# Designing a minibinder against Acinetobacter cytochrome b562

A tryptophan juts from a helix of the target, Acinetobacter cytochrome b562, offering a broad ring for a binder to lie against. Beside it is a largely hydrophobic pocket, bordered by charged and polar side chains.

Target sequence: MKKLIISLLISGAAILTQNTMAADLDTDMWALAKNYKAFHKSENTSDALKSLDAMKFAANDAKQSVPNKLKSLAKDDVQVVGYQAGLDALIAEIDKTATLVQANQLDQAKNEAKNLLTIRDENHKKFK

Starting minibinder: SDDDDDEEEQRRKYRKFVRDLRRFIREYLRENPGFTSAEDLADEALEEYGWEIYGLIAGWVDDDVDDDEAKRKLREVFLEIAEEELRKQ

In silico complex, binder last:
Amino acid sequence: MKKLIISLLISGAAILTQNTMAADLDTDMWALAKNYKAFHKSENTSDALKSLDAMKFAANDAKQSVPNKLKSLAKDDVQVVGYQAGLDALIAEIDKTATLVQANQLDQAKNEAKNLLTIRDENHKKFK
Amino acid sequence: SDDDDDEEEQRRKYRKFVRDLRRFIREYLRENPGFTSAEDLADEALEEYGWEIYGLIAGWVDDDVDDDEAKRKLREVFLEIAEEELRKQ
């Protein structure tokens, strides 16, 4: 087990996130990054699907919030709608990747999953 | 020995993480000039590029590390590098 050196200095653990049913966007981005890496490290369909399910959960949860830049905008503002559509595109690509895993095409699924990064990058352009 | 090899590998991963994060911060500042606060820089960068930035620390820490500890360590290192880069402005 690897230790983080600095974690020992201060109050420990804990100040403590309350684990609630609401997640924030920061937590969702962390989950996307972690599970994207875990997906590519997976060596079987069960582990691959677990990682994709975690990514899909994070993407759906991210739809329940907006970036701070957009918080002052109406829900029907083109930027807010574009944010939602970008996450919908991400979710659709996760589902497409999962279909390949379910068909026992894990290598093809890992190649398809590179398009997740393309969609991520396109979503960034919508917010600048 | 095995212990020495493990420690060297972890140092190599840490150096790669720091190098990649510094490169990101330099590029981000080039495209987004005008920051005077490392905290504001981190908040803005993580909001815009959260997935990418968090992906960098995933290469350094083991998968079984506590998520909140990994995020805190990332932010600590980010702020240290950001202060260095902002002083060069």

Every structure and binding change described here is a computed prediction, not a measurement. All mutations are in the binder, and each mutant is built from and compared with the incumbent, the best design so far.

## The tryptophan face and its surroundings

Problem: Predict the consequence of Gly59Asp for target engagement.

Solution: Stronger engagement is predicted. In binder helix 3, glycine and aspartate alike only graze target Lys37. Elsewhere, binder Ala58 settles against target Trp30, and binder Glu47 gains a hydrogen bond to target Asn68. A negative charge near the lysine may help, as may replacing a flexible glycine in a helix. This mutant becomes the incumbent.

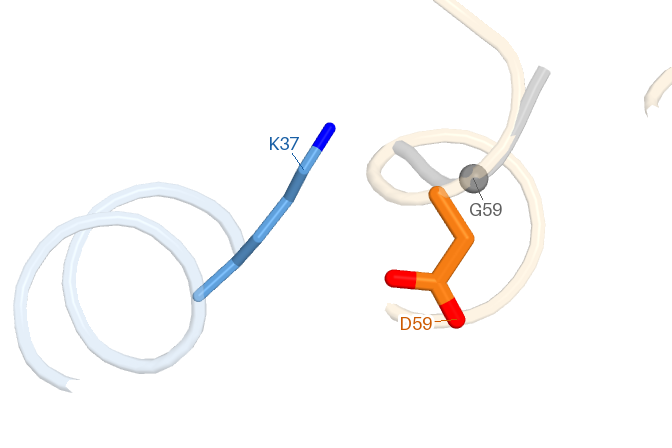
Gly59Asp beside target Lys37, with the old side chain gray, the new one orange and the target's residues blue. In every panel, a dashed line is a polar contact in that particular model; a bond that most other predictions lack is treated as absent in the text.

Problem: Would Glu47Arg + Tyr54His + Asp67Ser hurt how this binder sticks to the target?

Solution: Yes, it is predicted to hurt badly. In the incumbent, Glu47 hydrogen-bonds to target Asn68, Tyr54 hydrogen-bonds to target Asp26 and lies against Met29 and Trp30, and Asp67 engages target Trp30 and Lys34. The mutant cannot be placed reliably on the target. Disturbing several polar contacts at once could explain this, but no single mutation can be blamed. The incumbent stays.

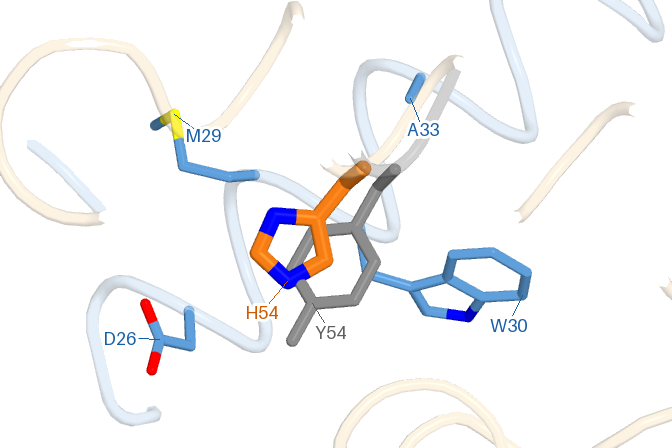
Tyr54His among target Asp26, Met29, Trp30 and Ala33.

Problem: How does Asp2Gly change affinity for the target?

Solution: It probably leaves predicted affinity unchanged. At the start of binder helix 1, neither residue keeps any contact with the target. The mutation is not kept.

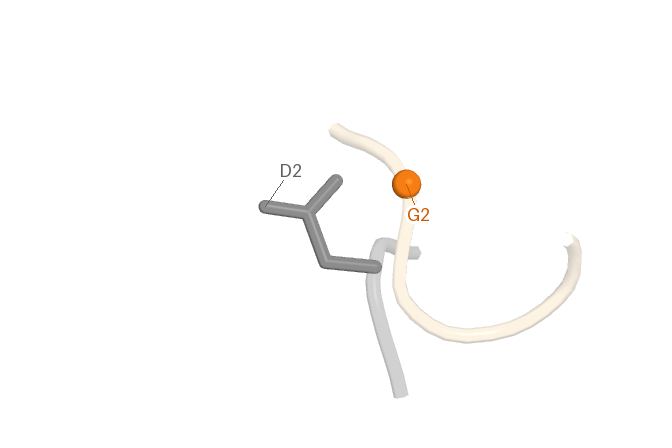
Asp2Gly, with no target residue near enough to draw.

Problem: Predict the consequence of Ala58Ser + Asp59Phe + Ala70Val for target engagement.

Solution: Much weaker engagement is expected. Binder Ala58 and Ala70, in helices 3 and 4, both rest against target Trp30, and the Ala58 backbone hydrogen-bonds to target Lys37. No dependable bound arrangement emerges for the mutant. A polar serine or bulkier valine may fit poorly against the ring, and phenylalanine removes the charge near Lys37, but these effects cannot be separated. All three are dropped.

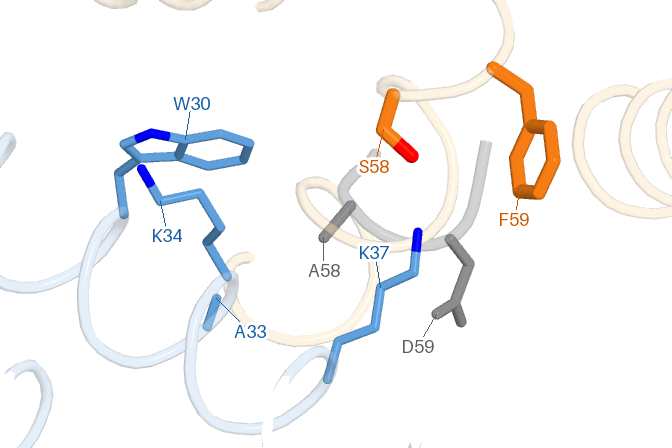
Ala58Ser and Asp59Phe, overlaid on the earlier design's pose, with target Trp30, Ala33, Lys34 and Lys37.

Problem: Would Asp67Ile hurt how this binder sticks to the target?

Solution: Yes, it is predicted to hurt. Asp67, in binder helix 4, hydrogen-bonds to target Trp30 and forms a salt bridge with Lys34. Isoleucine touches target Thr27 and Trp30 but can make neither polar link. Binder Tyr54 and Lys71 also lose their polar links to target Asp26. A few new contacts, including binder Ile57 against Trp30, apparently do not compensate. Asp67 stays.

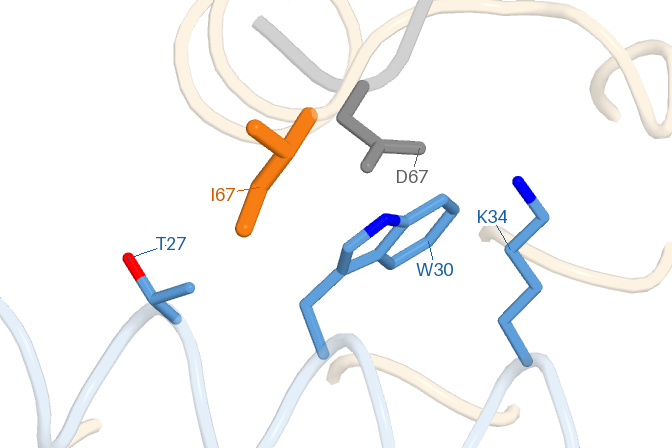
Asp67Ile with target Thr27, Trp30 and Lys34.

Problem: How does Glu47Thr + Glu52Arg + Tyr54Asn change affinity for the target?

Solution: It sharply lowers predicted affinity. Glu52, in binder helix 3, pairs with target Arg120, so arginine there could turn attraction into repulsion. Asparagine lacks the ring that binder Tyr54 lays over target Met29 and Trp30, while threonine alters the partner of target Asn68. The mutant has no trustworthy placement to distinguish these explanations, and the incumbent stands.

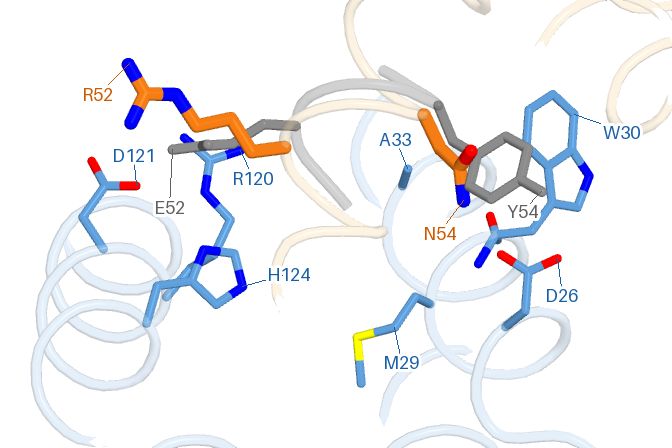
Tyr54Asn and Glu52Arg with target Asp26, Met29, Trp30, Arg120, Asp121 and His124.

## The target's loop and the binder's outer positions

Problem: Predict the consequence of Glu31Arg for target engagement.

Solution: No real change in engagement is predicted. Glu31, in binder helix 1, only brushes target Lys128, and arginine makes no lasting contact. So marginal an interaction seems to matter little, even with the charge reversed. Glu31 remains.

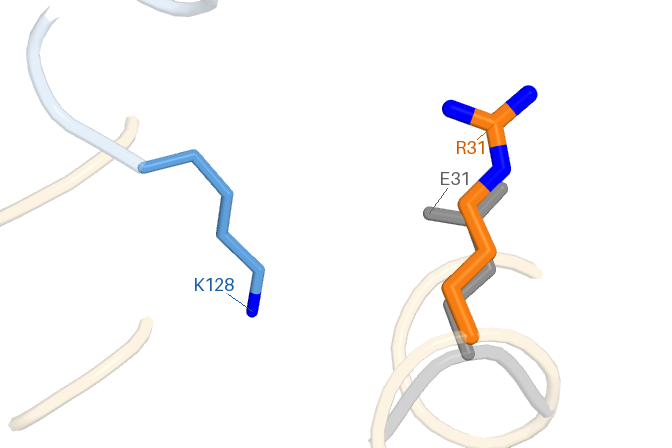
Glu31Arg near target Lys128.

Problem: Would Glu48His hurt how this binder sticks to the target?

Solution: Yes, a large loss is predicted. Glu48, in binder helix 2, hydrogen-bonds through its backbone to target His124. Histidine loses that bond and leans on target Lys69. It also removes a negative charge from the neighborhood of that lysine, which may be the greater cost. The incumbent is retained.

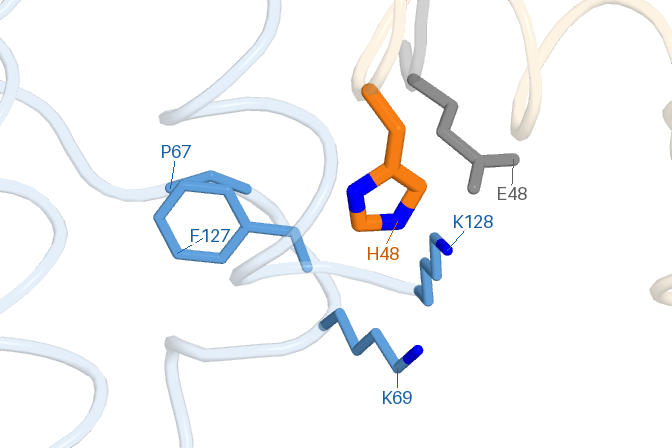
Glu48His with target Pro67, Lys69, Phe127 and Lys128.

Problem: How does Glu47Ser change affinity for the target?

Solution: It raises predicted affinity. In binder helix 2, serine gives up glutamate's contact with target Pro67 but keeps the hydrogen bonds to the backbone and side chain of Asn68. Binder Glu44 gains its own hydrogen bond to Asn68, and binder Trp51 now reaches target Leu116. The short hydroxyl side chain may do the same polar job while letting its neighbors seat better. Ser47 joins Asp59 in the incumbent.

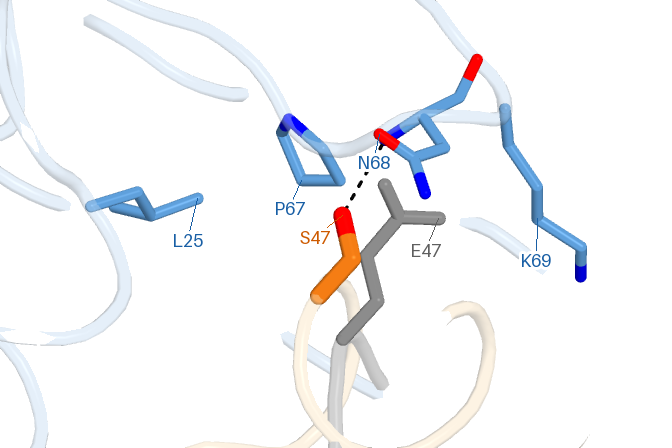
Glu47Ser with target Leu25, Pro67, Asn68 and Lys69.

Problem: Predict the consequence of Phe24Leu + Leu56Tyr + Val65Ile for target engagement.

Solution: Far weaker engagement is predicted. The original residues, in binder helix 1, helix 3 and a loop, make no sustained target contact, yet the mutant finds no convincing way to dock. Interface contacts do not explain this, though disturbed packing within the binder might. None of the mutations is kept.

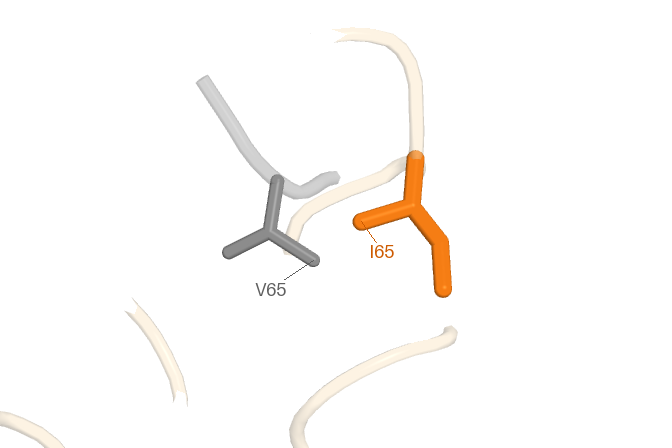
Val65Ile, overlaid on the earlier design's pose, with no target residue near enough to draw.

Problem: Would Glu27Arg hurt how this binder sticks to the target?

Solution: No, it is expected to have no real effect. Neither side chain at this helix 1 position holds on to the target, so the charge reversal presumably has little to disrupt. The incumbent is unchanged.

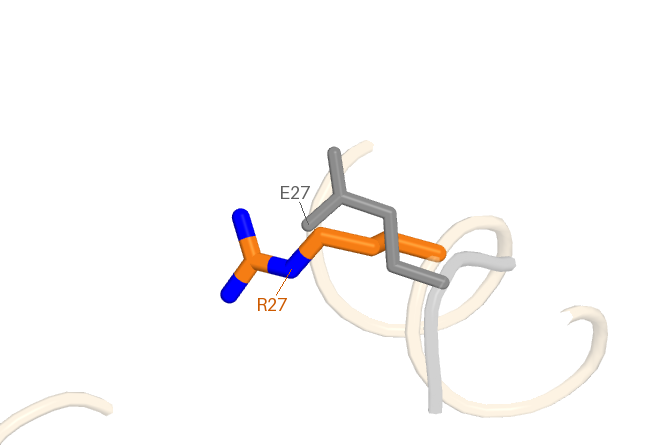
Glu27Arg, with no target residue within drawing range.

Problem: How does Glu44Val + Ser47Lys + Glu48Leu change affinity for the target?

Solution: It greatly lowers computed affinity. In the incumbent's helix 2, Glu44 and Ser47 hydrogen-bond to target Asn68, and Glu48 now forms a salt bridge with target Lys69. All these links vanish, as does the bridge from binder Lys71 to target Asp26. Valine finds no partner, lysine lies against target Leu25 and Pro67, and leucine meets target Pro67, Tyr83 and Phe127 while keeping a backbone bond to His124. Nonpolar contact seems a poor substitute for the polar network, although each mutation's share is unknown. The set is discarded.

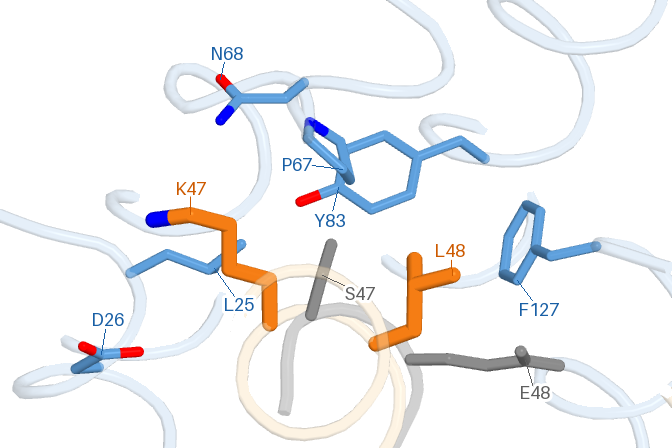
Ser47Lys and Glu48Leu, with the old binder overlaid on the new pose, near target Leu25, Pro67, Asn68, Tyr83 and Phe127.

## The central helix and its flanks

Problem: Predict the consequence of Ala42Leu + Ile57Leu + Leu86Ile for target engagement.

Solution: Stronger engagement is expected. Ile57, in binder helix 3, only skims target Trp30, whereas leucine, branching farther from the backbone, rests against it. Binder positions 42 and 86, in helices 2 and 4, stay out of the interface. Binder Asn32 gains a hydrogen bond to target Lys69, while those from binder Val61 to target Lys37 and binder Lys71 to target Thr27 disappear. Better coverage of Trp30 is a plausible cause, but no mutant isolates it. All three mutations enter the incumbent.

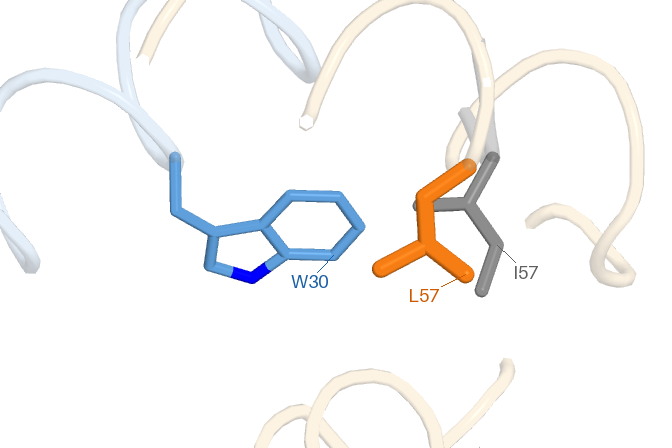
Ile57Leu beside target Trp30.

Problem: Would Trp51Ile hurt how this binder sticks to the target?

Solution: Yes, it is predicted to hurt severely. Trp51, in binder helix 3, occupies the pocket formed by target Leu32, Ala33, Tyr36, Met55, Leu90, Leu116, Leu117 and Arg120. Isoleucine reaches only target Met29, Leu32 and Arg120. Though hydrophobic, it is probably too small to fill the space that the indole ring takes up. Trp51 stays.

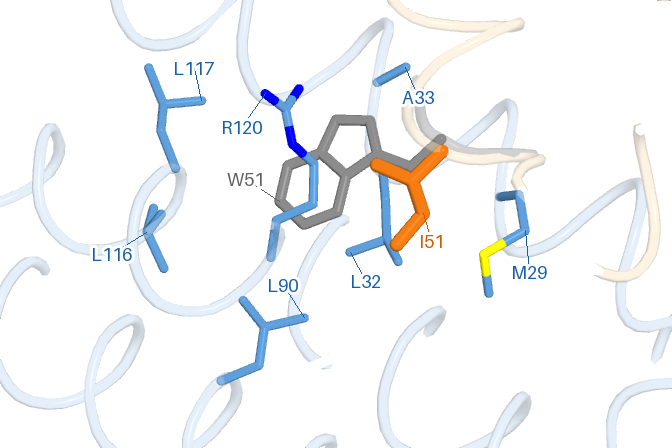
Trp51Ile among target Met29, Leu32, Ala33, Leu90, Leu116, Leu117 and Arg120.

Problem: How does Glu48Asp change affinity for the target?

Solution: It leaves modelled affinity about the same. Aspartate preserves the salt bridge with target Lys69 and adds a backbone hydrogen bond to target His124, while binder Ser47 loses a hydrogen bond to target Asn68. Set beside Glu48His, this suggests that negative charge matters more here than side-chain length. The incumbent keeps Glu48.

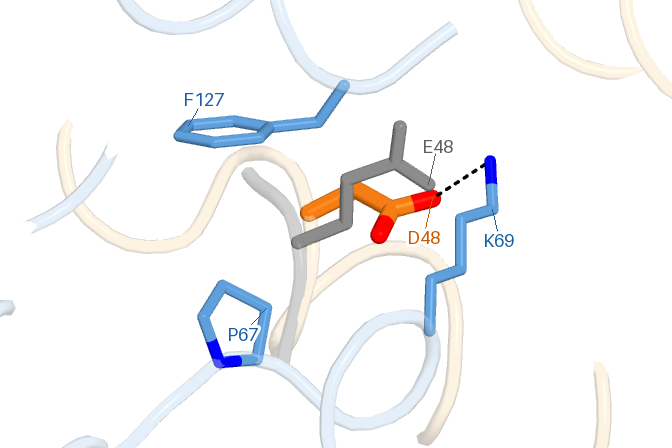
Glu48Asp with target Pro67, Lys69 and Phe127.

Problem: Predict the consequence of Tyr49Leu for target engagement.

Solution: Essentially no change in engagement is predicted. From the loop between binder helices 2 and 3, either residue lies against target His124, so this contact appears not to need an aromatic ring or a hydroxyl. Tyr49 is retained.

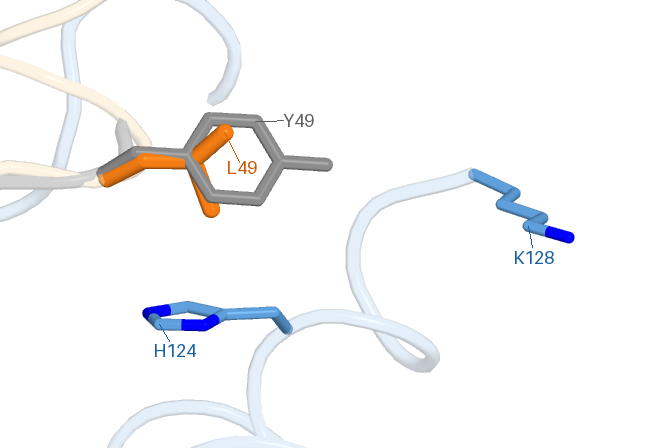
Tyr49Leu with target His124 and Lys128.

## The whole interface

The best design carries Ala42Leu + Glu47Ser + Ile57Leu + Gly59Asp + Leu86Ile. It is predicted to bind far better than the starting design, and its interface is modelled with confidence.

Final sequence: SDDDDDEEEQRRKYRKFVRDLRRFIREYLRENPGFTSAEDLLDEALSEYGWEIYGLLADWVDDDVDDDEAKRKLREVFLEIAEEEIRKQ

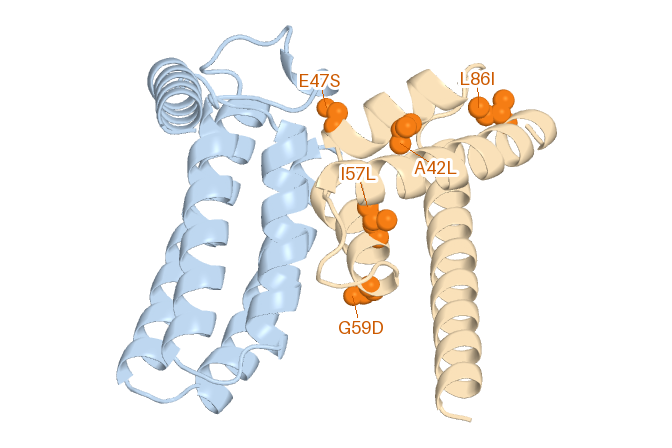
The final complex, with the target pale blue, the binder pale orange and the side chains that differ from the start as orange spheres.

At the center, the predictions favor a large aromatic side chain at binder position 51, where tryptophan fills the target's pocket. Around target Trp30 they favor close packing from binder Tyr54, Leu57, Ala58 and Ala70, although these positions are only ever changed in combination.

At the edges, they favor matched polar partners: binder Asp67 for target Trp30 and Lys34, either acidic residue at position 48 for target Lys69, a small serine at 47 alongside Glu44 for target Asn68, and aspartate over glycine at 59, near target Lys37. The best design also keeps salt bridges from Glu52 to target Arg120 and from Lys71 to target Asp26. Binder positions 2, 27, 31 and 49 tolerate the substitutions tried.

The predictions argue against shrinking binder Trp51, trading the acidic side chains at 48 and 67 for uncharged ones, or assuming that hydrophobic residues are safe to change simply because they do not touch the target.